Nanobody mutations against a TIR domain-containing protein

The target is a TIR domain-containing protein from Gammaproteobacteria: MWNNLFISYELKNSEQDRTKINKAIESLGNSTQLHDTCWYVNSPKNATEAAGLIGTFIEEDDILVVANTTTDSATWKNLEEKREIRVKQNWTR

The starting nanobody, numbered sequentially rather than by an antibody scheme: QVQLQESGGGLVQAGGSLRLSCAASGSTVSEYINGWYRQAPGKQREFVAISFEDRTAYAGSVKGRFTISRDNAKNTVYLQMNSLEPEDTAVYYCNVGEEGRDYWGQGTQVTVSA

Predicted starting complex, target first:
């Protein structure tokens, strides 16, 4: 099954090179960069797999969110706890 | 025409170890996302491990027990499975994603007895 993934990241360290993380995002499938840190990918990988791989390119204070519109699901790395709670509380379907 | 052949499965007692191999032809595993998936009876195929370049990621249920690796000279991907549990019983599949395409092996059975 191929997934429609939307991938957003924020790097707190301005010295961190984006080339490696962007190359890893491109490796997930058929990708389009929507803006500097946001991507669409049509991928045979789901959000958990994608976040697992892309997460190895971020540090503990960086943020990653992967939404899967094919399966109505999302996962994230390093999302602030109160924001995570609000997402979960409002998630319908 | 990418071909993937898994081997190394078998029957093992809980706490034991196995090493799976996936020999690839028609693709260079060092250039693409590669990984291992598994499917237990009556369940959907699930992610176990993936790698890309020098990075690896694992399903939470296997992290710390399983290690994906590769030998580029042999064009082969490995899965070292330690501290096996009965819940690890499944058919294990090798996977390579090449240029937006998704290739799978035929699978190798792993059975972990209590």
């Amino acid at each position: 099954m191929w997934n429609n993934l939307f991938i957003s990241y924020e790097l707190k360290n301005s010295e961190q090179d984006r080339t490696k993380i962007n190359k890893a995002i491109e490796s997930l499938g058929n990708s389009t960069q929507l803006h500097d840190t946001c991507w669409y990918v049509n991928s045979p990988k789901n959000a958990t797999e994608a976040a697992g791989l892309i997460g190895t390119f971020i540090e503990e204070d960086d943020i990653l969110v992967v939404a899967n519109t094919t399966t109505d699901s999302a996962t994230w790395k390093n999302l602030e706890e109160k924001r995570e709670i609000r997402v979960k509380q409002n998630w319908t379907r | 025409q990418v071909q993937l052949q898994e081997s190394g499965g078998g029957l093992v007692q809980a706490g034991g170890s196995l090493r799976l191999s996936c020999a690839a032809s028609g693709s260079t595993v060092s250039e693409y996302i590669n990984g291992w998936y598994r499917q237990a009876p009556g369940k959907q195929r699930e992610f176990v491990a993936i790698s890309f370049e020098d990075r690896t990621a694992y399903a939470g249920s296997v992290k710390g027990r399983f290690t994906i690796s590769r030998d580029n000279a042999k064009n082969t991907v490995y899965l070292q499975m330690n501290s096996l549990e009965p819940e690890d019983t499944a058919v294990y599949y090798c996977n390579v994603g090449e240029e937006g395409r998704d290739y799978w092996g035929q699978g190798t059975q792993v059975t972990v007895s209590a």

All structures and binding changes here are computed predictions, not measurements.

Step 1 is G97L, in the binder's CDR3. The variant is predicted to associate with the target more readily than the starting design. Glycine makes no steady contact, whereas leucine packs against target L28, P44 and K45. A nonpolar side chain probably suits this patch because leucine, proline and the stem of lysine all offer hydrocarbon surface. The G97L variant becomes the working design.

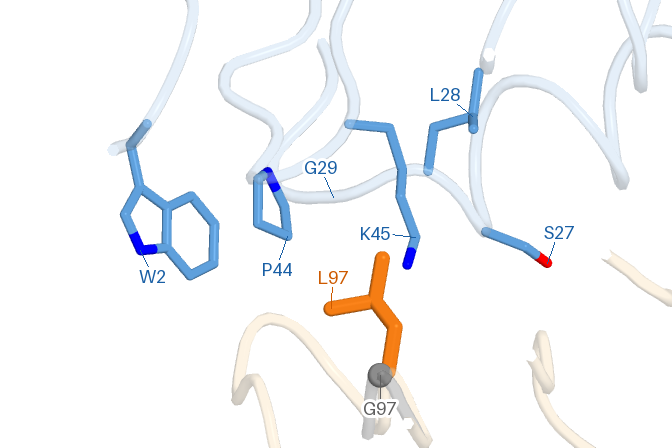
G97L near target L28, P44 and K45, with the old side chain in gray, the new one in orange and target residues in blue. Each close-up shows one of several predicted models, with close polar atoms joined by dashes; a bond that most other predictions lack is treated as absent in the text.

Step 2 pairs R55F in CDR2 with D102M in CDR3. Relative to the working design, predicted binding deteriorates sharply. Binder R55, though close to the like charge of target K20, hydrogen-bonds to the backbone of target T56 and packs against target T56 and F57. Binder D102 rests on target P44. Phenylalanine cannot supply that hydrogen bond, but the variant has no reliable placement on the target, and the loss cannot be assigned to either mutation. Both are dropped.

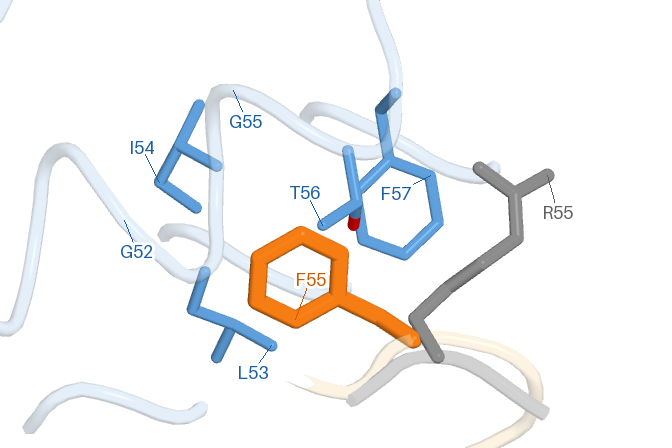
R55F near target L53, T56 and F57, with the variant laid onto the earlier design's pose.

Step 3 is E53Q, in CDR2. Set against the working design, the variant is predicted to be an equivalent binder. Glutamate forms a salt bridge with target K23, while the neutral glutamine only grazes target K23 and F57. The charge pair seems to add little, perhaps because water competes for both partners. E53 stays.

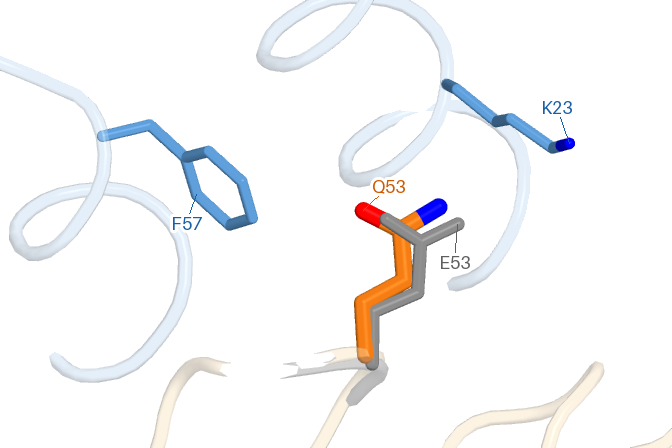
E53Q beside target K23 and F57.

Step 4 combines I33S in CDR1 with L97V. Predicted binding is greatly reduced. In the working design, binder I33 lies against target S27, L28 and L53. Serine keeps only S27, adding a hydrogen bond to its backbone, and valine at 97 reaches only target P44. The bridge from binder E53 to target K23 also disappears. Shrinking both side chains plausibly uncovers the nonpolar surface around target L28, though their shares cannot be separated. Neither is kept.

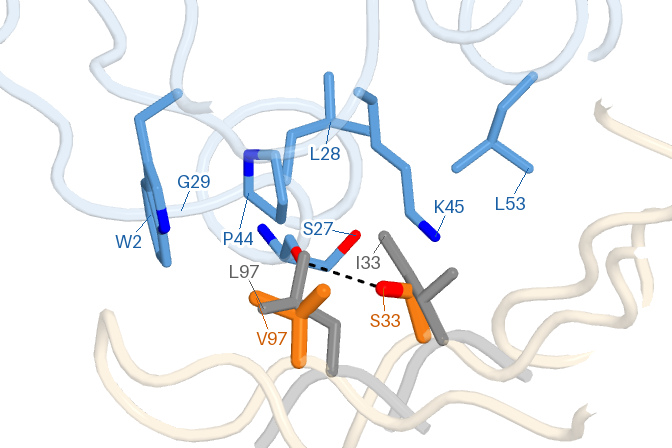
I33S and L97V near target S27, L28, P44, K45 and L53.

Step 5 makes F52Y in CDR2 and R101Y in CDR3. The calculations indicate that the pair is roughly neutral toward complex formation. Binder F52 sits on the target's helical residues K23, A24, S27 and L53. Tyrosine trades K23 for target F57 and retains the rest, so the ring appears to do much the same job. Either residue at 101 merely brushes target W2. The working design is unchanged.

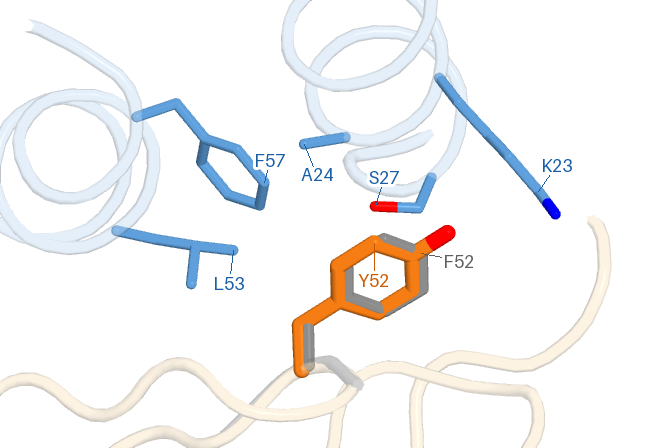
F52Y among target K23, A24, S27, L53 and F57.

Step 6 introduces R55S together with N95R in CDR3. Once these are made, the binder is expected to grip the target far more loosely. Binder N95 hydrogen-bonds to target K45, and arginine would bring a bulky positive group toward that lysine. Serine is probably too short to replace the contacts of R55 with target T56 and F57. Either could matter, but no dependable complex emerges to show the new contacts. Both are discarded.

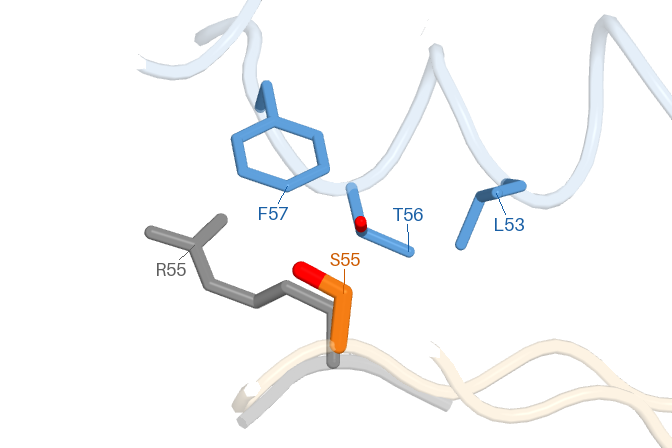
R55S near target L53, T56 and F57, with the variant superimposed on the earlier design's pose.

Step 7 is R55P alone. This variant is predicted to associate less readily than the working design. Proline still packs against target T56 and F57 but loses the hydrogen bond to the T56 backbone, and a new salt bridge between binder D102 and target K45 does not compensate. The missing bond is a likely cause, although proline also constrains the loop. R55 stays.

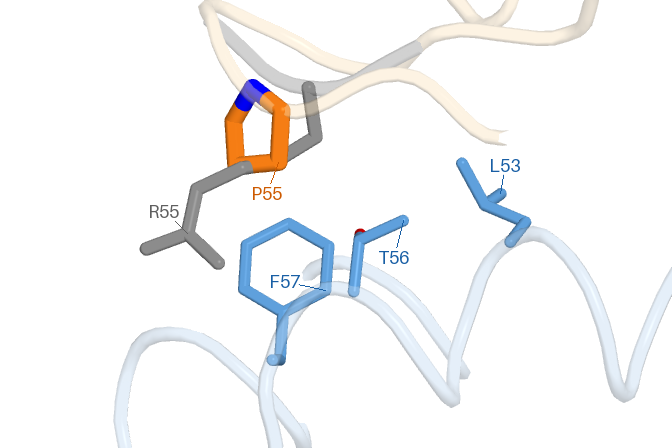
R55P beside target T56 and F57.

Step 8 is T56V, in the binder's CDR2. Predicted binding persists essentially unchanged. Threonine and valine have similar shapes, and each makes only glancing contact with the target's own T56, so the hydroxyl appears to matter little. The mutation is not carried forward.

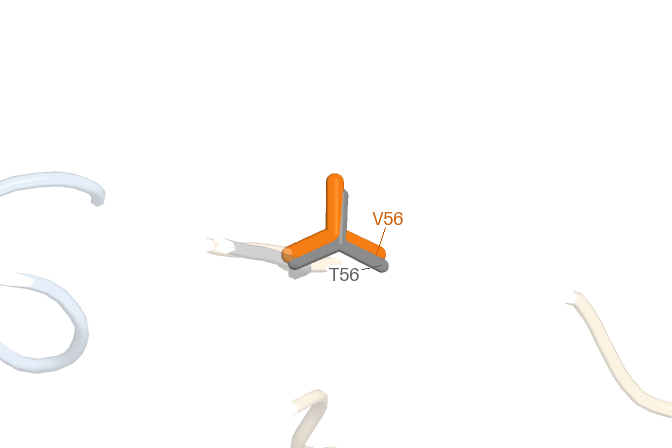
T56V in the binder, with no target residue close enough to be drawn.

Step 9 is L97F. Against the working design, this is a weaker binder in the prediction. The ring keeps leucine's contacts with target L28 and P44 and reaches W2 and G29, but gives up K45. Binder I50 also moves from target L53 to E49. Touching more residues does not help here, possibly because the broad ring disturbs neighboring packing. L97 stays.

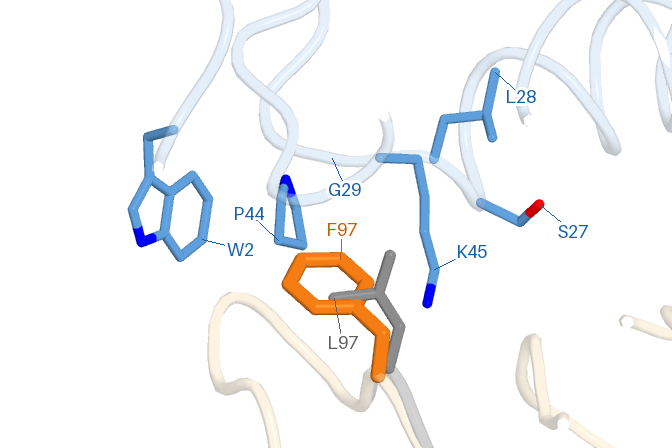
L97F among target W2, L28, G29, P44 and K45.

Step 10 is L97I. Binding after this mutation is computed to be about the same. Isoleucine covers target L28, P44 and K45 just as leucine does, and binder D102 picks up contact with target W2. The patch seems to accept an aliphatic side chain of this size with either branching pattern. The working design keeps leucine.

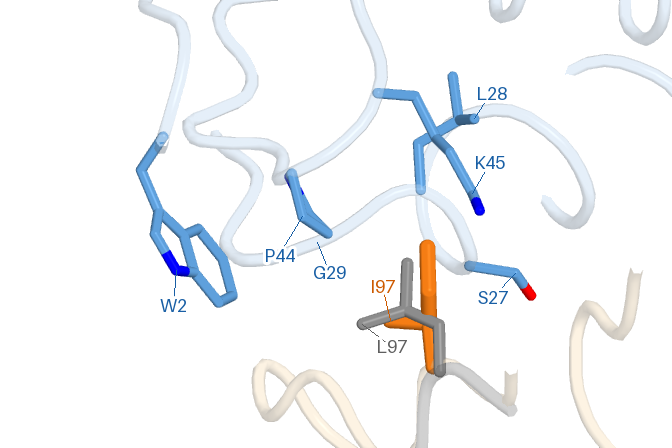
L97I against target L28, P44 and K45.

Step 11 is L97D. The calculations indicate that it disfavors complex formation. Aspartate retains only target P44, losing L28 and forming no salt bridge with K45. Elsewhere, binder D102 pairs with that lysine and binder E99 meets target S27, without making up the difference. A short, charged side chain probably fits this largely nonpolar patch poorly. It is dropped.

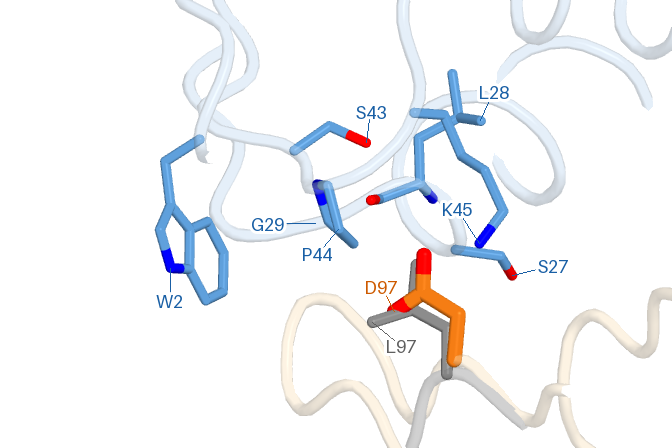
L97D near target L28, P44 and K45.

Step 12 joins F52M with D102E. With both made, the binder is expected to hold the target about as tightly as the working design does. Methionine reproduces phenylalanine's packing on target K23, A24, S27 and L53, which suggests that a ring is not essential. Glutamate at 102 keeps target P44 and adds a salt bridge to K45, with no net gain for the pair. Neither is adopted.

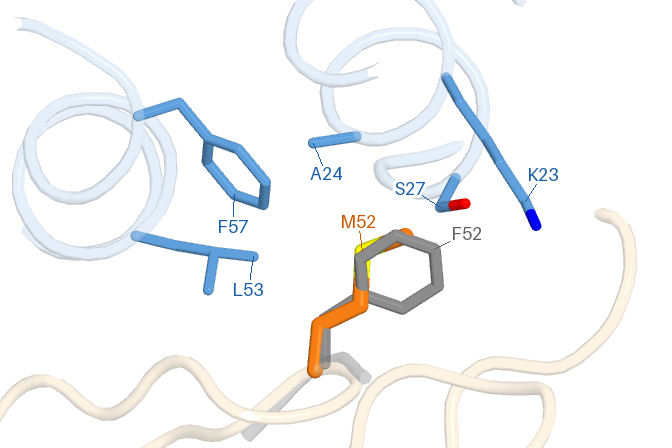
F52M against target K23, A24, S27 and L53.

Step 13 is F52I. The variant is predicted to associate far less readily than the working design. Phenylalanine spans target K23, A24, S27 and L53, whereas the isoleucine variant finds no convincing bound arrangement. Since tyrosine and methionine both fit, hydrophobicity alone seems insufficient. Isoleucine may lack the reach, or its branch next to the backbone may crowd the loop. F52 stays.

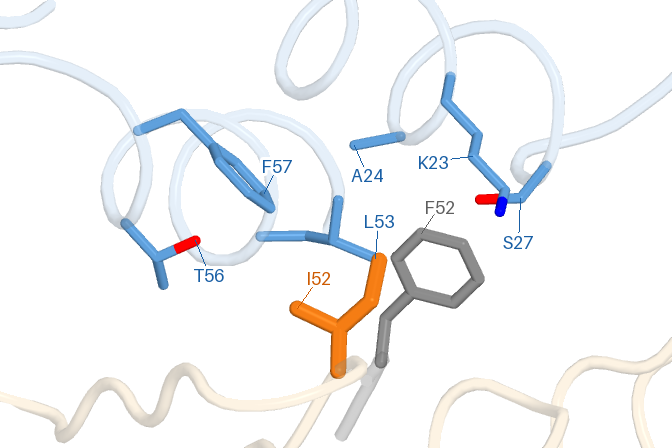
F52I near target K23, A24, S27 and L53.

Step 14 is E99G, in CDR3. Relative to the working design, modelled binding holds level. Neither residue contacts the target steadily, consistent with a position that contributes little. The salt bridge from binder D102 to target K45 appears again, still without an overall benefit. E99 is retained.

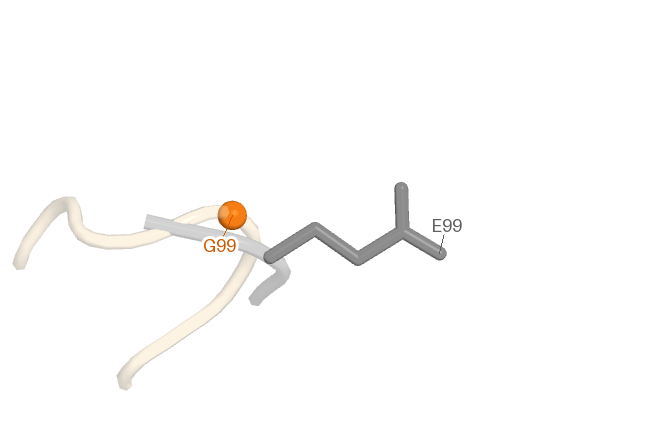
E99G in the binder, with no target residue near enough to be shown.

Step 15 combines R55F with G100P in CDR3. Set against the working design, the variant is predicted to be a much weaker binder. The binder shifts on the target. F55 packs against target K20, K23, A24 and F57, leaving T56 and its backbone hydrogen bond behind. G100 skims target W2 and N30, and proline skims only W2.

In the shifted pose, binder I33 loses target L28 and L53, and binder Y37 exchanges its hydrogen bond to target K45 for packing. Binder Q44 gains a hydrogen bond to target T48, and binder R45 a salt bridge to target E49, but these apparently cannot replace what is lost. Either the missing arginine or a stiffer CDR3 could drive the shift. Both mutations are dropped.

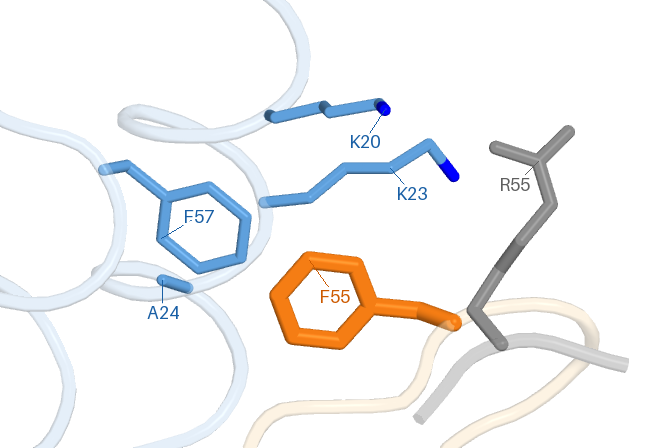
R55F near target K20, K23, A24 and F57, with the old binder laid onto the new pose.

Step 16 pairs I33V with F52Y. Predicted binding is improved. Valine keeps target S27 but loses isoleucine's contacts with L28 and L53. Tyrosine keeps target A24, S27 and L53 but loses K23, and binder L97 no longer reaches target K45. These contacts do not explain the gain. F52Y was neutral alongside R101Y, which hints at a role for valine or for the combination, but neither mutation is tested alone. Both enter the working design.

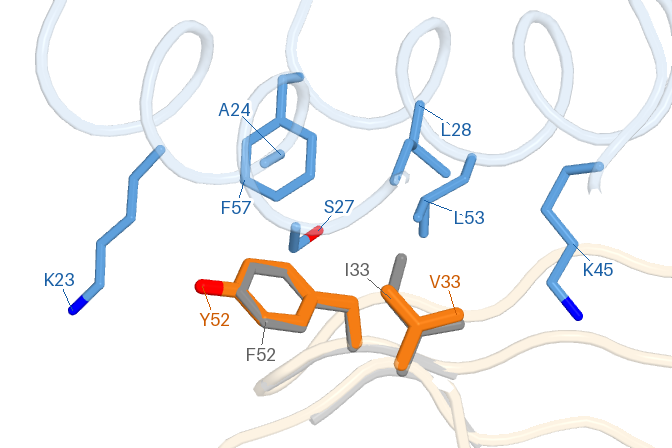
I33V and F52Y near target K23, A24, S27, L28 and L53.

Step 17 makes I50R and Y52W, both in CDR2. The calculations indicate that the pair strongly disfavors complex formation. Binder I50 packs against target K45 and L53, and Y52 against target A24, S27 and L53, while the variant yields no trustworthy pose. Arginine may clash with the charge of target K45, and tryptophan may be too large, but the two effects cannot be told apart. Neither is kept.

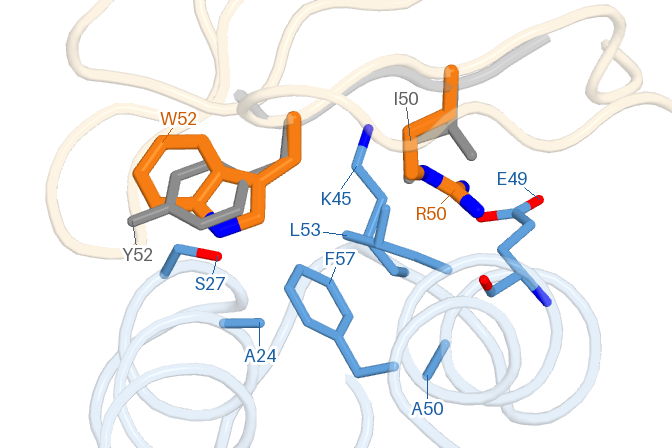
I50R and Y52W near target A24, S27, K45, E49 and L53, with the variant laid onto the earlier design's pose.

Step 18 is R101T. Once it is made, the binder is expected to grip about as tightly as the working design. Threonine, like arginine, has only marginal contact with target W2, so size and charge seem unimportant here. R101 stays.

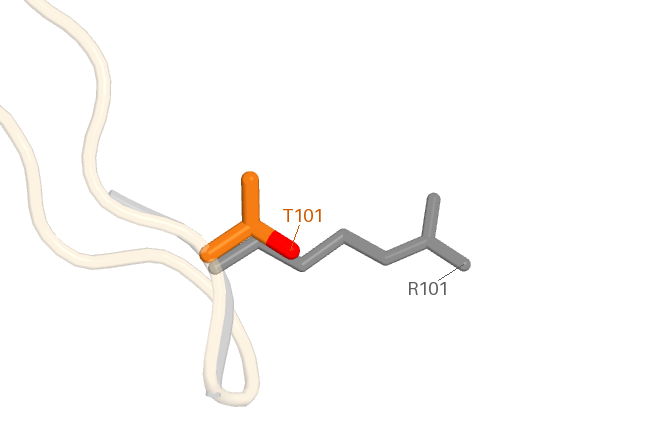
R101T in the binder, with no target residue close enough to be drawn.

The best design overall comes from step 16 and carries I33V, F52Y and G97L. Its interface is modelled with confidence, and it is predicted to bind far better than the starting nanobody.

Its sequence is: QVQLQESGGGLVQAGGSLRLSCAASGSTVSEYVNGWYRQAPGKQREFVAISYEDRTAYAGSVKGRFTISRDNAKNTVYLQMNSLEPEDTAVYYCNVLEEGRDYWGQGTQVTVSA

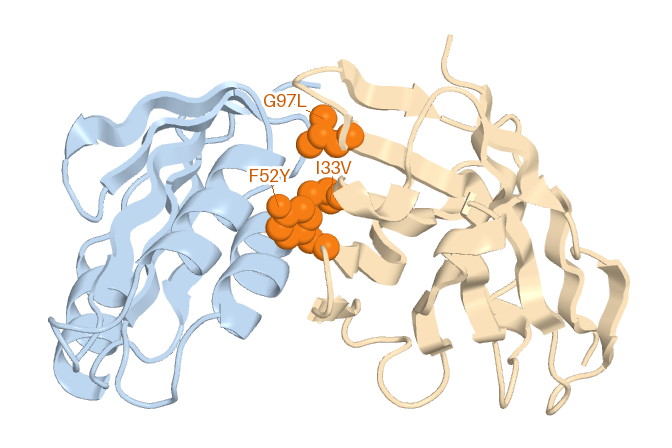
The whole final complex, with the target in pale blue, the binder in pale orange and side chains that differ from the start as orange spheres.

For this target, the predictions favor leucine or isoleucine at binder position 97, covering target L28 and P44, over glycine, phenylalanine or aspartate. At 52 they favor phenylalanine, tyrosine or methionine across target A24, S27 and L53, and the best combination is tyrosine there with valine at 33. At 55 they favor arginine, which bonds to the backbone of target T56 and packs on target F57. Every variant that replaces it fares worse, though only proline is tested alone.

The rest of the modelled interface rests on binder Y37 and N95 hydrogen-bonding to target K45, framework Y37 and F47 meeting target E49, binder I50 packing on target K45 and L53, and binder A57 lying against target G52. These residues are not varied singly, so their importance is inferred mainly from their contacts. Binder positions 53, 56, 99 and 101 tolerate the substitutions tried, and salt bridges to target K23 or K45 show no clear predicted benefit.

The predictions argue against isoleucine at 52 and against shrinking 33 to serine together with 97 to valine. They also suggest caution with arginine at 50 or 95, near target K45, and with tryptophan at 52, although each of these appears only alongside another mutation.